The starting design was a 73-residue minibinder against a plasmid pRiA4b ORF-3 family protein from Hyphomicrobiales. All structures and outcomes here were computed, and none was measured in the lab.

Target sequence: MSRSPAWVARARNTASTSTSRPSTCASLECKLGDCSVTTGIRTLRVALHQKRTVYRIIEIESASSLHDLAEAIMASFDFDFEHPFGFYSSDKPDKMRQQQPMYELFADTGQKTDAKSVQNTKVADVFAKAGHAMTLLYDYDAKWLFHVEMTGAGAKAAGKRYPRMAGSKGDAPDQYPDDFDI

Starting binder sequence: MKYKITLEEVKRKIRYLGDYEAVEYFLNGDNERISESAKSELLFLLYEARRQGYSKEEFEKMLKEALEEVKKQ

Predicted complex (target, then binder):
Amino acid sequence: MSRSPAWVARARNTASTSTSRPSTCASLECKLGDCSVTTGIRTLRVALHQKRTVYRIIEIESASSLHDLAEAIMASFDFDFEHPFGFYSSDKPDKMRQQQPMYELFADTGQKTDAKSVQNTKVADVFAKAGHAMTLLYDYDAKWLFHVEMTGAGAKAAGKRYPRMAGSKGDAPDQYPDDFDI
Amino acid sequence: MKYKITLEEVKRKIRYLGDYEAVEYFLNGDNERISESAKSELLFLLYEARRQGYSKEEFEKMLKEALEEVKKQ
Repeated sequence: MSRSPAWVARARNTASTSTSRPSTCASLECKLGDCSVTTGIRTLRVALHQKRTVYRIIEIESASSLHDLAEAIMASFDFDFEHPFGFYSSDKPDKMRQQQPMYELFADTGQKTDAKSVQNTKVADVFAKAGHAMTLLYDYDAKWLFHVEMTGAGAKAAGKRYPRMAGSKGDAPDQYPDDFDI
Repeated sequence: MKYKITLEEVKRKIRYLGDYEAVEYFLNGDNERISESAKSELLFLLYEARRQGYSKEEFEKMLKEALEEVKKQ
């Protein structure tokens, strides 16, 4: 009575696992979908548009909103978070509202706009694969521009809180460089 | 730390704007008379207030109260 399973398929336990390759997480991806799922984190490189050598690396949950991302970006540059903002496909302020997709806080105030919500758009919906980038316009008077590029995705690390700044280069600019007593 | 909508924070923003007529136009729904700059900042306050659980009416009441207090200084 030998019930030999068809061992034609080799025991892949030879997967030398040296593989610290957590590719083993692939089965979770199949159950939850692909890298567009809302579990885990996204890693984003956020650089000053006009000085790309000044940047921050931000890790944020995939299910976080674009509002949460904008707040984390401002915190990473030591800016207050007291101004309106939008995420745009164009990096030219004069043309930003001419190119979709775009996401503006004004879409969440009842204003007539072709932009999408920042509260109801998840980071994973925009930053779905490495190399995807958007331009953040923060403060429509000062017109701070940030290049926001996804560089990776992964699982949440035990014992860490998100969002977090995972890297930093260059000094943050002064948010209000012309703030004189008037 | 998270930005928090309070009467004092709204008063601070009104002083920052420095345009009390723009706030009055906003409260009256006459947004076409408001510069884009002032409108953008007032819409940010509305956005944040709604996120923080204020109804539009509650926010407008707070904004009106804040304006009246700032004008008394």

The binder laid its helix 3 across the target's H67, the E82–P84 loop and the stretch from L105 to Q111. Helix 1 and the N-terminal loop also reached the target's E82. Each trial mutated the current lead, initially this design, and was compared with it.

## Trial 1: Y47→M and E48→Q

In helix 3, Y47 hydrogen-bonded to the target's H67 and lay against L105, D108, T109, V118 and Q119, while E48 only grazed H67 and F81. With both mutated, predicted binding was much weaker, and no reliable bound arrangement emerged. Methionine lacks tyrosine's ring and hydroxyl, a plausible cause, although E48→Q may have contributed.

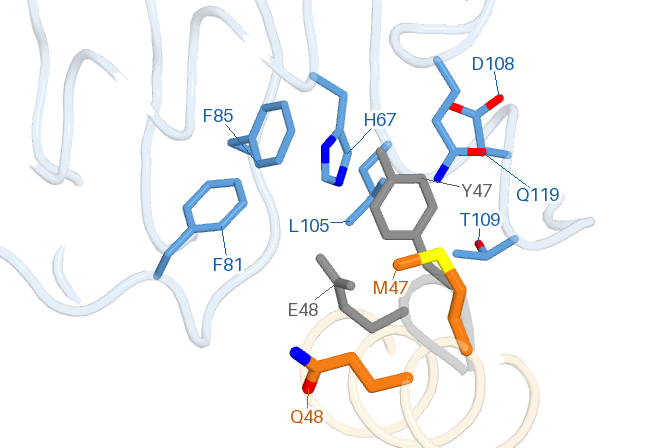
Y47→M and E48→Q near the target's H67, F81 and L105, with old side chains gray, new ones orange and target residues blue. These views use one predicted model apiece and draw its polar contacts as dashes; some don't hold up in repeat predictions, and the text doesn't count them.

## Trial 2: M1→Q

The binder's first residue, which had no consistent contact with the target, became a polar glutamine. The calculation strongly disfavored this mutation and could not place the binder with confidence. The contacts offer no explanation.

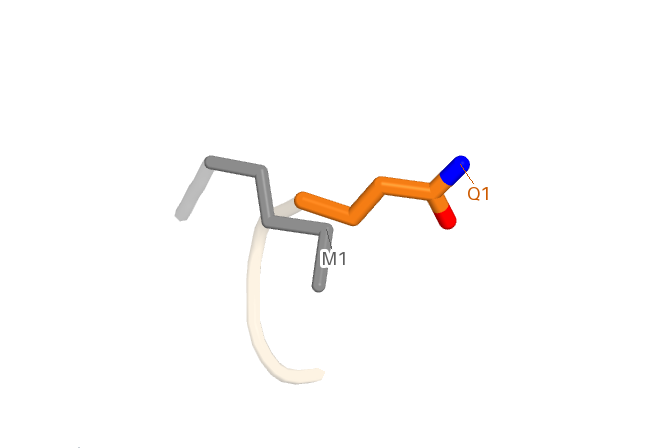
M1→Q, with no target residue close enough to draw.

## Trial 3: E41→A and L43→F

Both positions lie in helix 3. E41 hydrogen-bonded to and rested against the target's H83, near the like-charged D139, and L43 sat against F106, T109 and Q111. The pair was predicted to be severely damaging, leaving no dependable model of the complex. Alanine cannot make the side-chain hydrogen bond, and phenylalanine may be too bulky for leucine's place. Either could have been responsible.

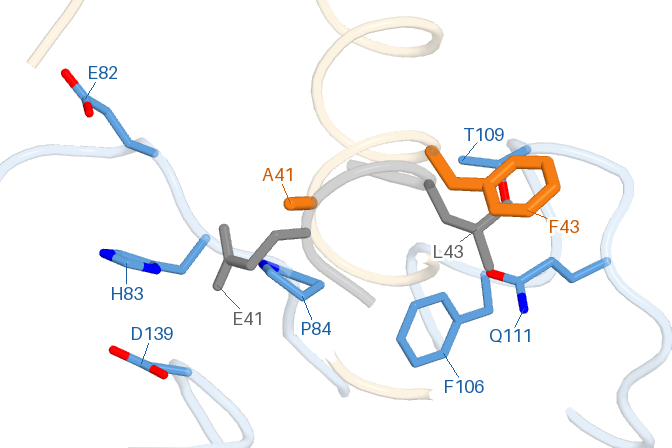
E41→A and L43→F beside the target's H83, D139, F106, T109 and Q111.

## Trial 4: M1→Q and Y3→F

In the N-terminal loop, M1 had no regular partner and Y3 leaned on the target's E82. Predicted binding was stronger with both mutations, and this design became the current lead. Q1 still made no lasting contact, and F3 kept the contact with E82. Since M1→Q alone had fared badly, removing the tyrosine hydroxyl probably helped, at least alongside Q1, but the contacts do not show why.

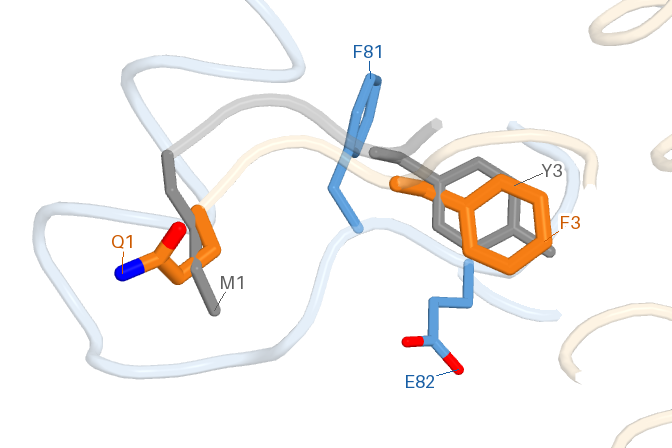
Y3→F and M1→Q, with the target's F81 and E82.

## Trial 5: K39→Y

K39, in helix 3, did not consistently reach the target. The calculation favored tyrosine here, so the mutation joined the current lead. Y39 just brushed the target's Q111. A ring with a polar tip may suit this edge of the interface, though so light a contact is thin evidence.

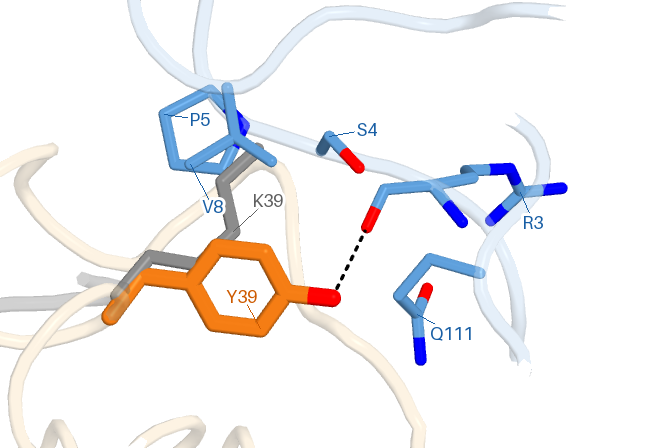
K39→Y near the target's Q111 and its N-terminal R3, S4, P5 and V8.

## Trial 6: F44→L

F44 sat in the middle of helix 3's binding face, against the target's E82, H83, P84 and L105. Leucine made predicted binding far weaker, and the binder's placement became uncertain. Leucine is also hydrophobic, so the site probably needs the size and flat face of a ring, which can pack well against histidine and proline.

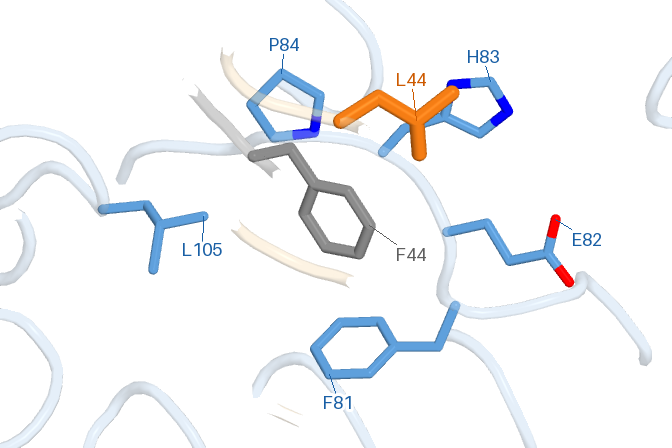
F44→L among the target's F81, E82, H83, P84 and L105.

## Trial 7: E41→Q

This mutation removed the charge from E41, the residue hydrogen-bonded to the target's H83 and close to D139. It was predicted to be tolerated, with no real gain, and was not kept. Q41 preserved the hydrogen bond but no longer packed against H83. The charge therefore seemed dispensable, and any relief of repulsion from D139 may have been offset by looser packing.

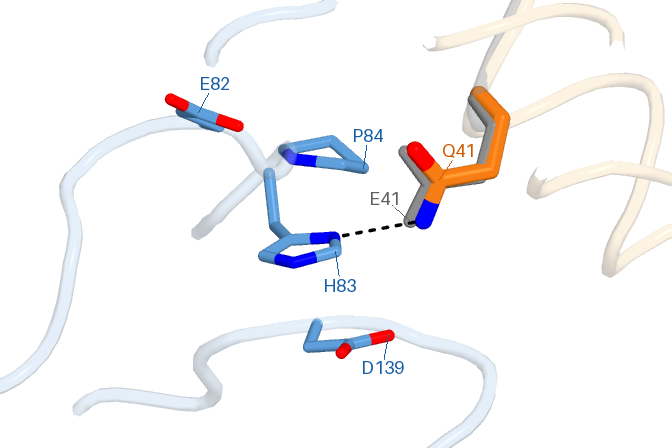
E41→Q next to the target's E82, H83, P84 and D139.

## Trial 8: E32→L

E32 lay in a binder loop, without a stable partner on the target. Predicted binding was essentially unchanged with leucine, and the current lead stayed as it was. L32 found no partner either, so the added hydrophobic surface presumably had nothing to bury against.

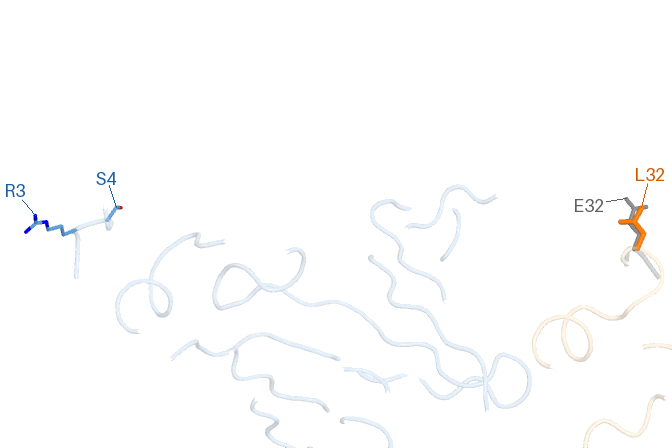
E32→L, with the target's R3 and S4.

## Trial 9: N31→V and E41→R

N31 was a loop residue with no persistent target contact, whereas E41 engaged the target's H83 near D139. Together the mutations were heavily disfavored by the calculation. V31 stayed clear of the target, and R41 lost the hydrogen bond, only skimming H83. The binder's K13 gained a salt bridge to E82, but its S40 came away from the target's F106 and Y140, and its L43 from T109.

Arginine might seem a good match for an acidic neighborhood, but its length may have displaced helix 3. An effect of valine on the loop cannot be excluded.

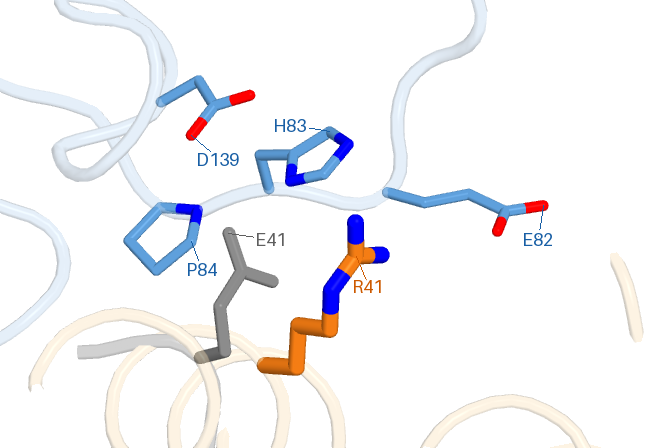
E41→R beside the target's E82, H83, P84 and D139.

## Trial 10: I34→R and F44→K

I34, in the loop before helix 3, had no sustained target contact, while F44 nestled against the target's E82–P84 loop and L105. Predicted binding fell sharply, and no trustworthy complex was obtained. Lysine removed the ring, as leucine had, and would also put a charge in a partly hydrophobic site. I34→R may have added to the loss.

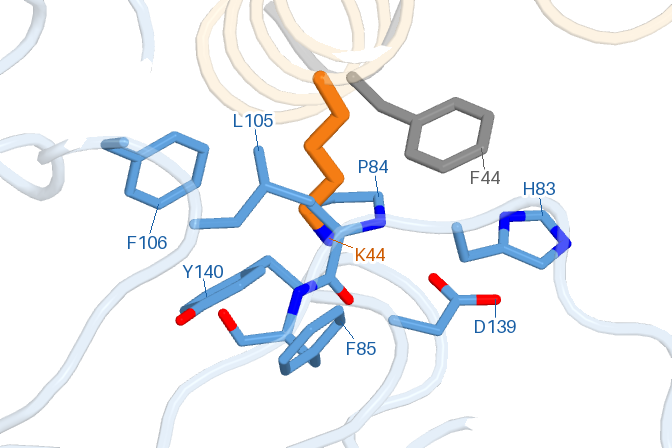
F44→K laid onto the earlier design's pose, among the target's H83, P84, L105 and F106.

## Trial 11: L46→F

L46, in helix 3, touched the target's T109 only lightly. Phenylalanine was predicted to be highly damaging, with no convincing bound position. The ring may have crowded the interface or the binder's own helices, but that faint contact does not settle it.

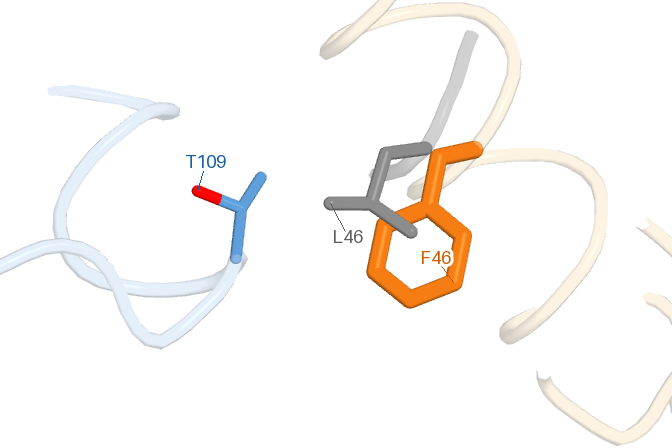
L46→F next to the target's T109.

## Trial 12: K2→Y and Y47→H

K2 formed a salt bridge from the N-terminal loop to the target's E71, and Y47 hydrogen-bonded to H67 while filling the space by L105 and V118. The calculation came out strongly against the pair and gave no clear docking. Histidine is aromatic but shorter and more polar than tyrosine, so it may have underfilled the site. Its effect could not be separated from that of K2→Y.

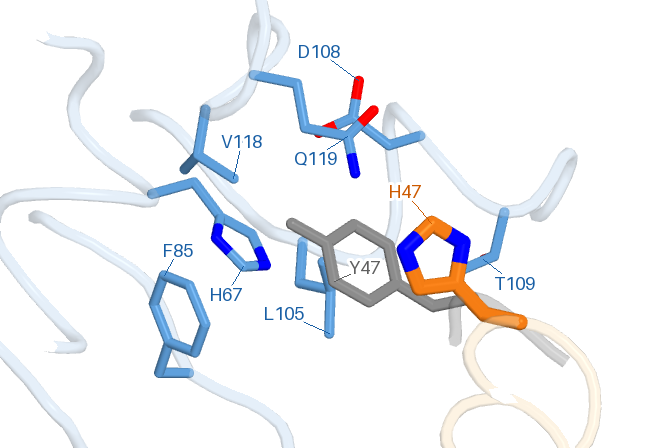
Y47→H among the target's H67, L105, D108, T109, V118 and Q119.

## Trial 13: L43→N and Y47→F

L43 covered the target's F106, T109 and Q111, one helical turn from Y47 and its hydrogen bond to H67. Predicted binding was again much weaker, and the complex could not be modelled reliably. Phenylalanine keeps the ring but loses the hydroxyl, and asparagine puts a polar amide beside F106. This did not establish that the hydroxyl was essential, because L43→N could have sufficed.

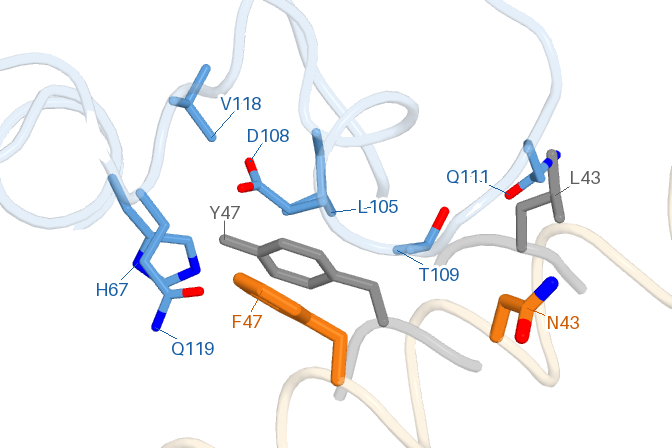
Y47→F and L43→N near the target's H67, L105, T109 and Q111.

## Trial 14: S37→A and E41→Y

Early in helix 3, S37 rested against the target's D141, and E41 hydrogen-bonded to H83. These mutations were predicted to do major damage, and the binder had no well-defined position. Tyrosine may be too large for a spot where glutamate and glutamine fitted, while alanine removed a hydroxyl beside an aspartate. Neither was tested alone.

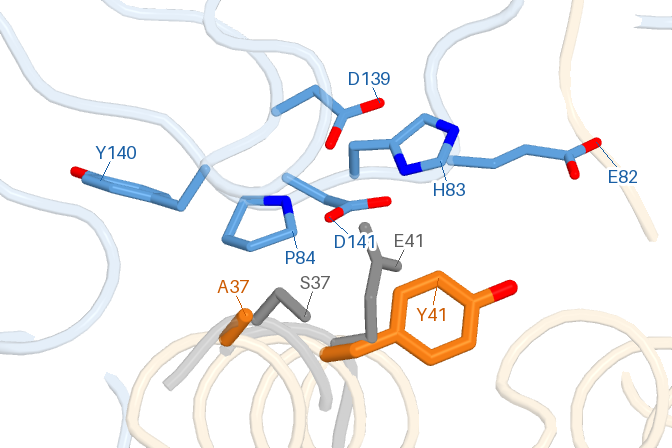
E41→Y and S37→A beside the target's H83, D139, Y140 and D141.

## Trial 15: E36→T and Y47→K

E36, near the start of helix 3, had no steady partner, while Y47 contacted the target's H67, L105 and their neighbors. The combination was strongly disfavored by the calculation, which produced no credible pose. Lysine probably could not replace the ring's broad packing, even with the target's acidic D108 nearby. Threonine, a poor helix former, may also have hurt.

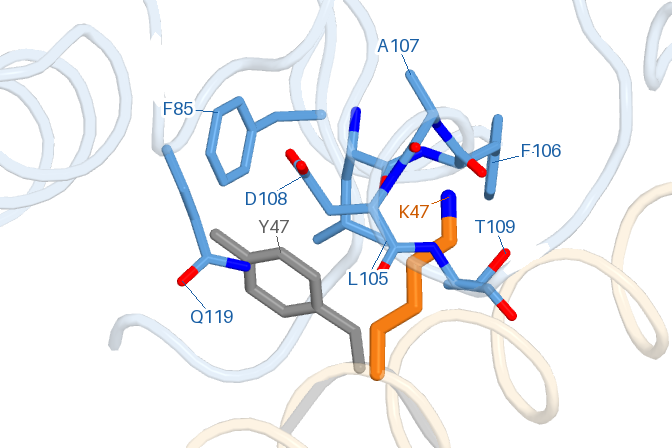
Y47→K laid onto the earlier design's pose, near the target's L105, D108, T109 and Q119.

## Trial 16: K2→S and E36→F

K2 was salt-bridged to the target's E71, and E36 made no regular contact. This pair was predicted to be advantageous and was carried forward. S2 held on to E71 through a hydrogen bond, and F36 settled against the target's R97, F106 and Y140. An aromatic ring suits two aromatic neighbors and an arginine, so this new patch is the likelier source of the gain, although neither mutation was isolated.

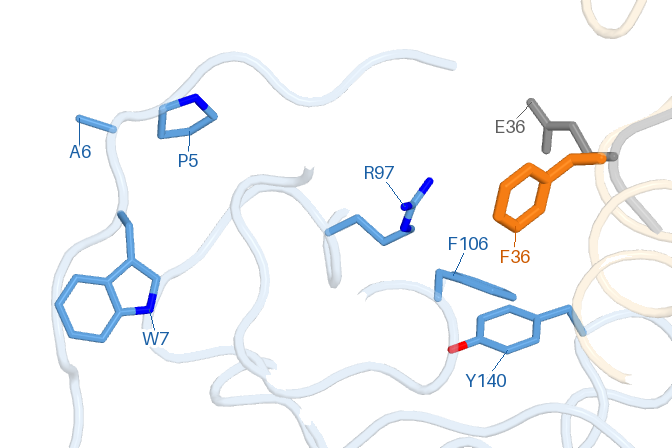
E36→F beside the target's R97, F106 and Y140.

## The final design

The best design carried M1→Q, K2→S, Y3→F, E36→F and K39→Y. Its predicted binding was far stronger than that of the starting design, and its interface was modelled with confidence.

Final binder sequence: QSFKITLEEVKRKIRYLGDYEAVEYFLNGDNERISFSAYSELLFLLYEARRQGYSKEEFEKMLKEALEEVKKQ

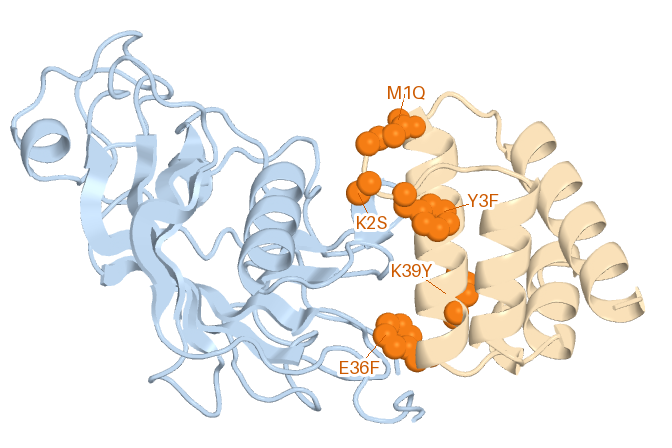
The whole final complex, with the target pale blue, the binder pale orange and side chains that differ from the start as orange spheres.

## What the target wants

The predictions favor an interface carried by binder helix 3, with phenylalanine at 44 against the target's H83, P84 and L105, and tyrosine at 47 reaching H67. F44 has the more direct evidence, since Y47 was only replaced alongside other mutations. Position 41 appears to need a medium-sized hydrogen-bonding partner for the target's H83, either glutamate or glutamine. Leucine suited positions 43 and 46.

At the edges, the calculation favored designs with aromatic residues: the binder's F36 against the target's R97, F106 and Y140, and its Y39, which hydrogen-bonded to Q111 in the final model. The binder's F3, R12 and K13 surrounded the target's E82, and a small polar residue at position 2 was enough to engage E71.

The predictions argue against removing the ring at 44, replacing Y47, or enlarging L46, and, less directly, against altering L43 or putting alanine, arginine or tyrosine at 41. Added hydrophobic surface was favored where it met a matching patch on the target, and brought no predicted benefit at loop position 32, where it met none.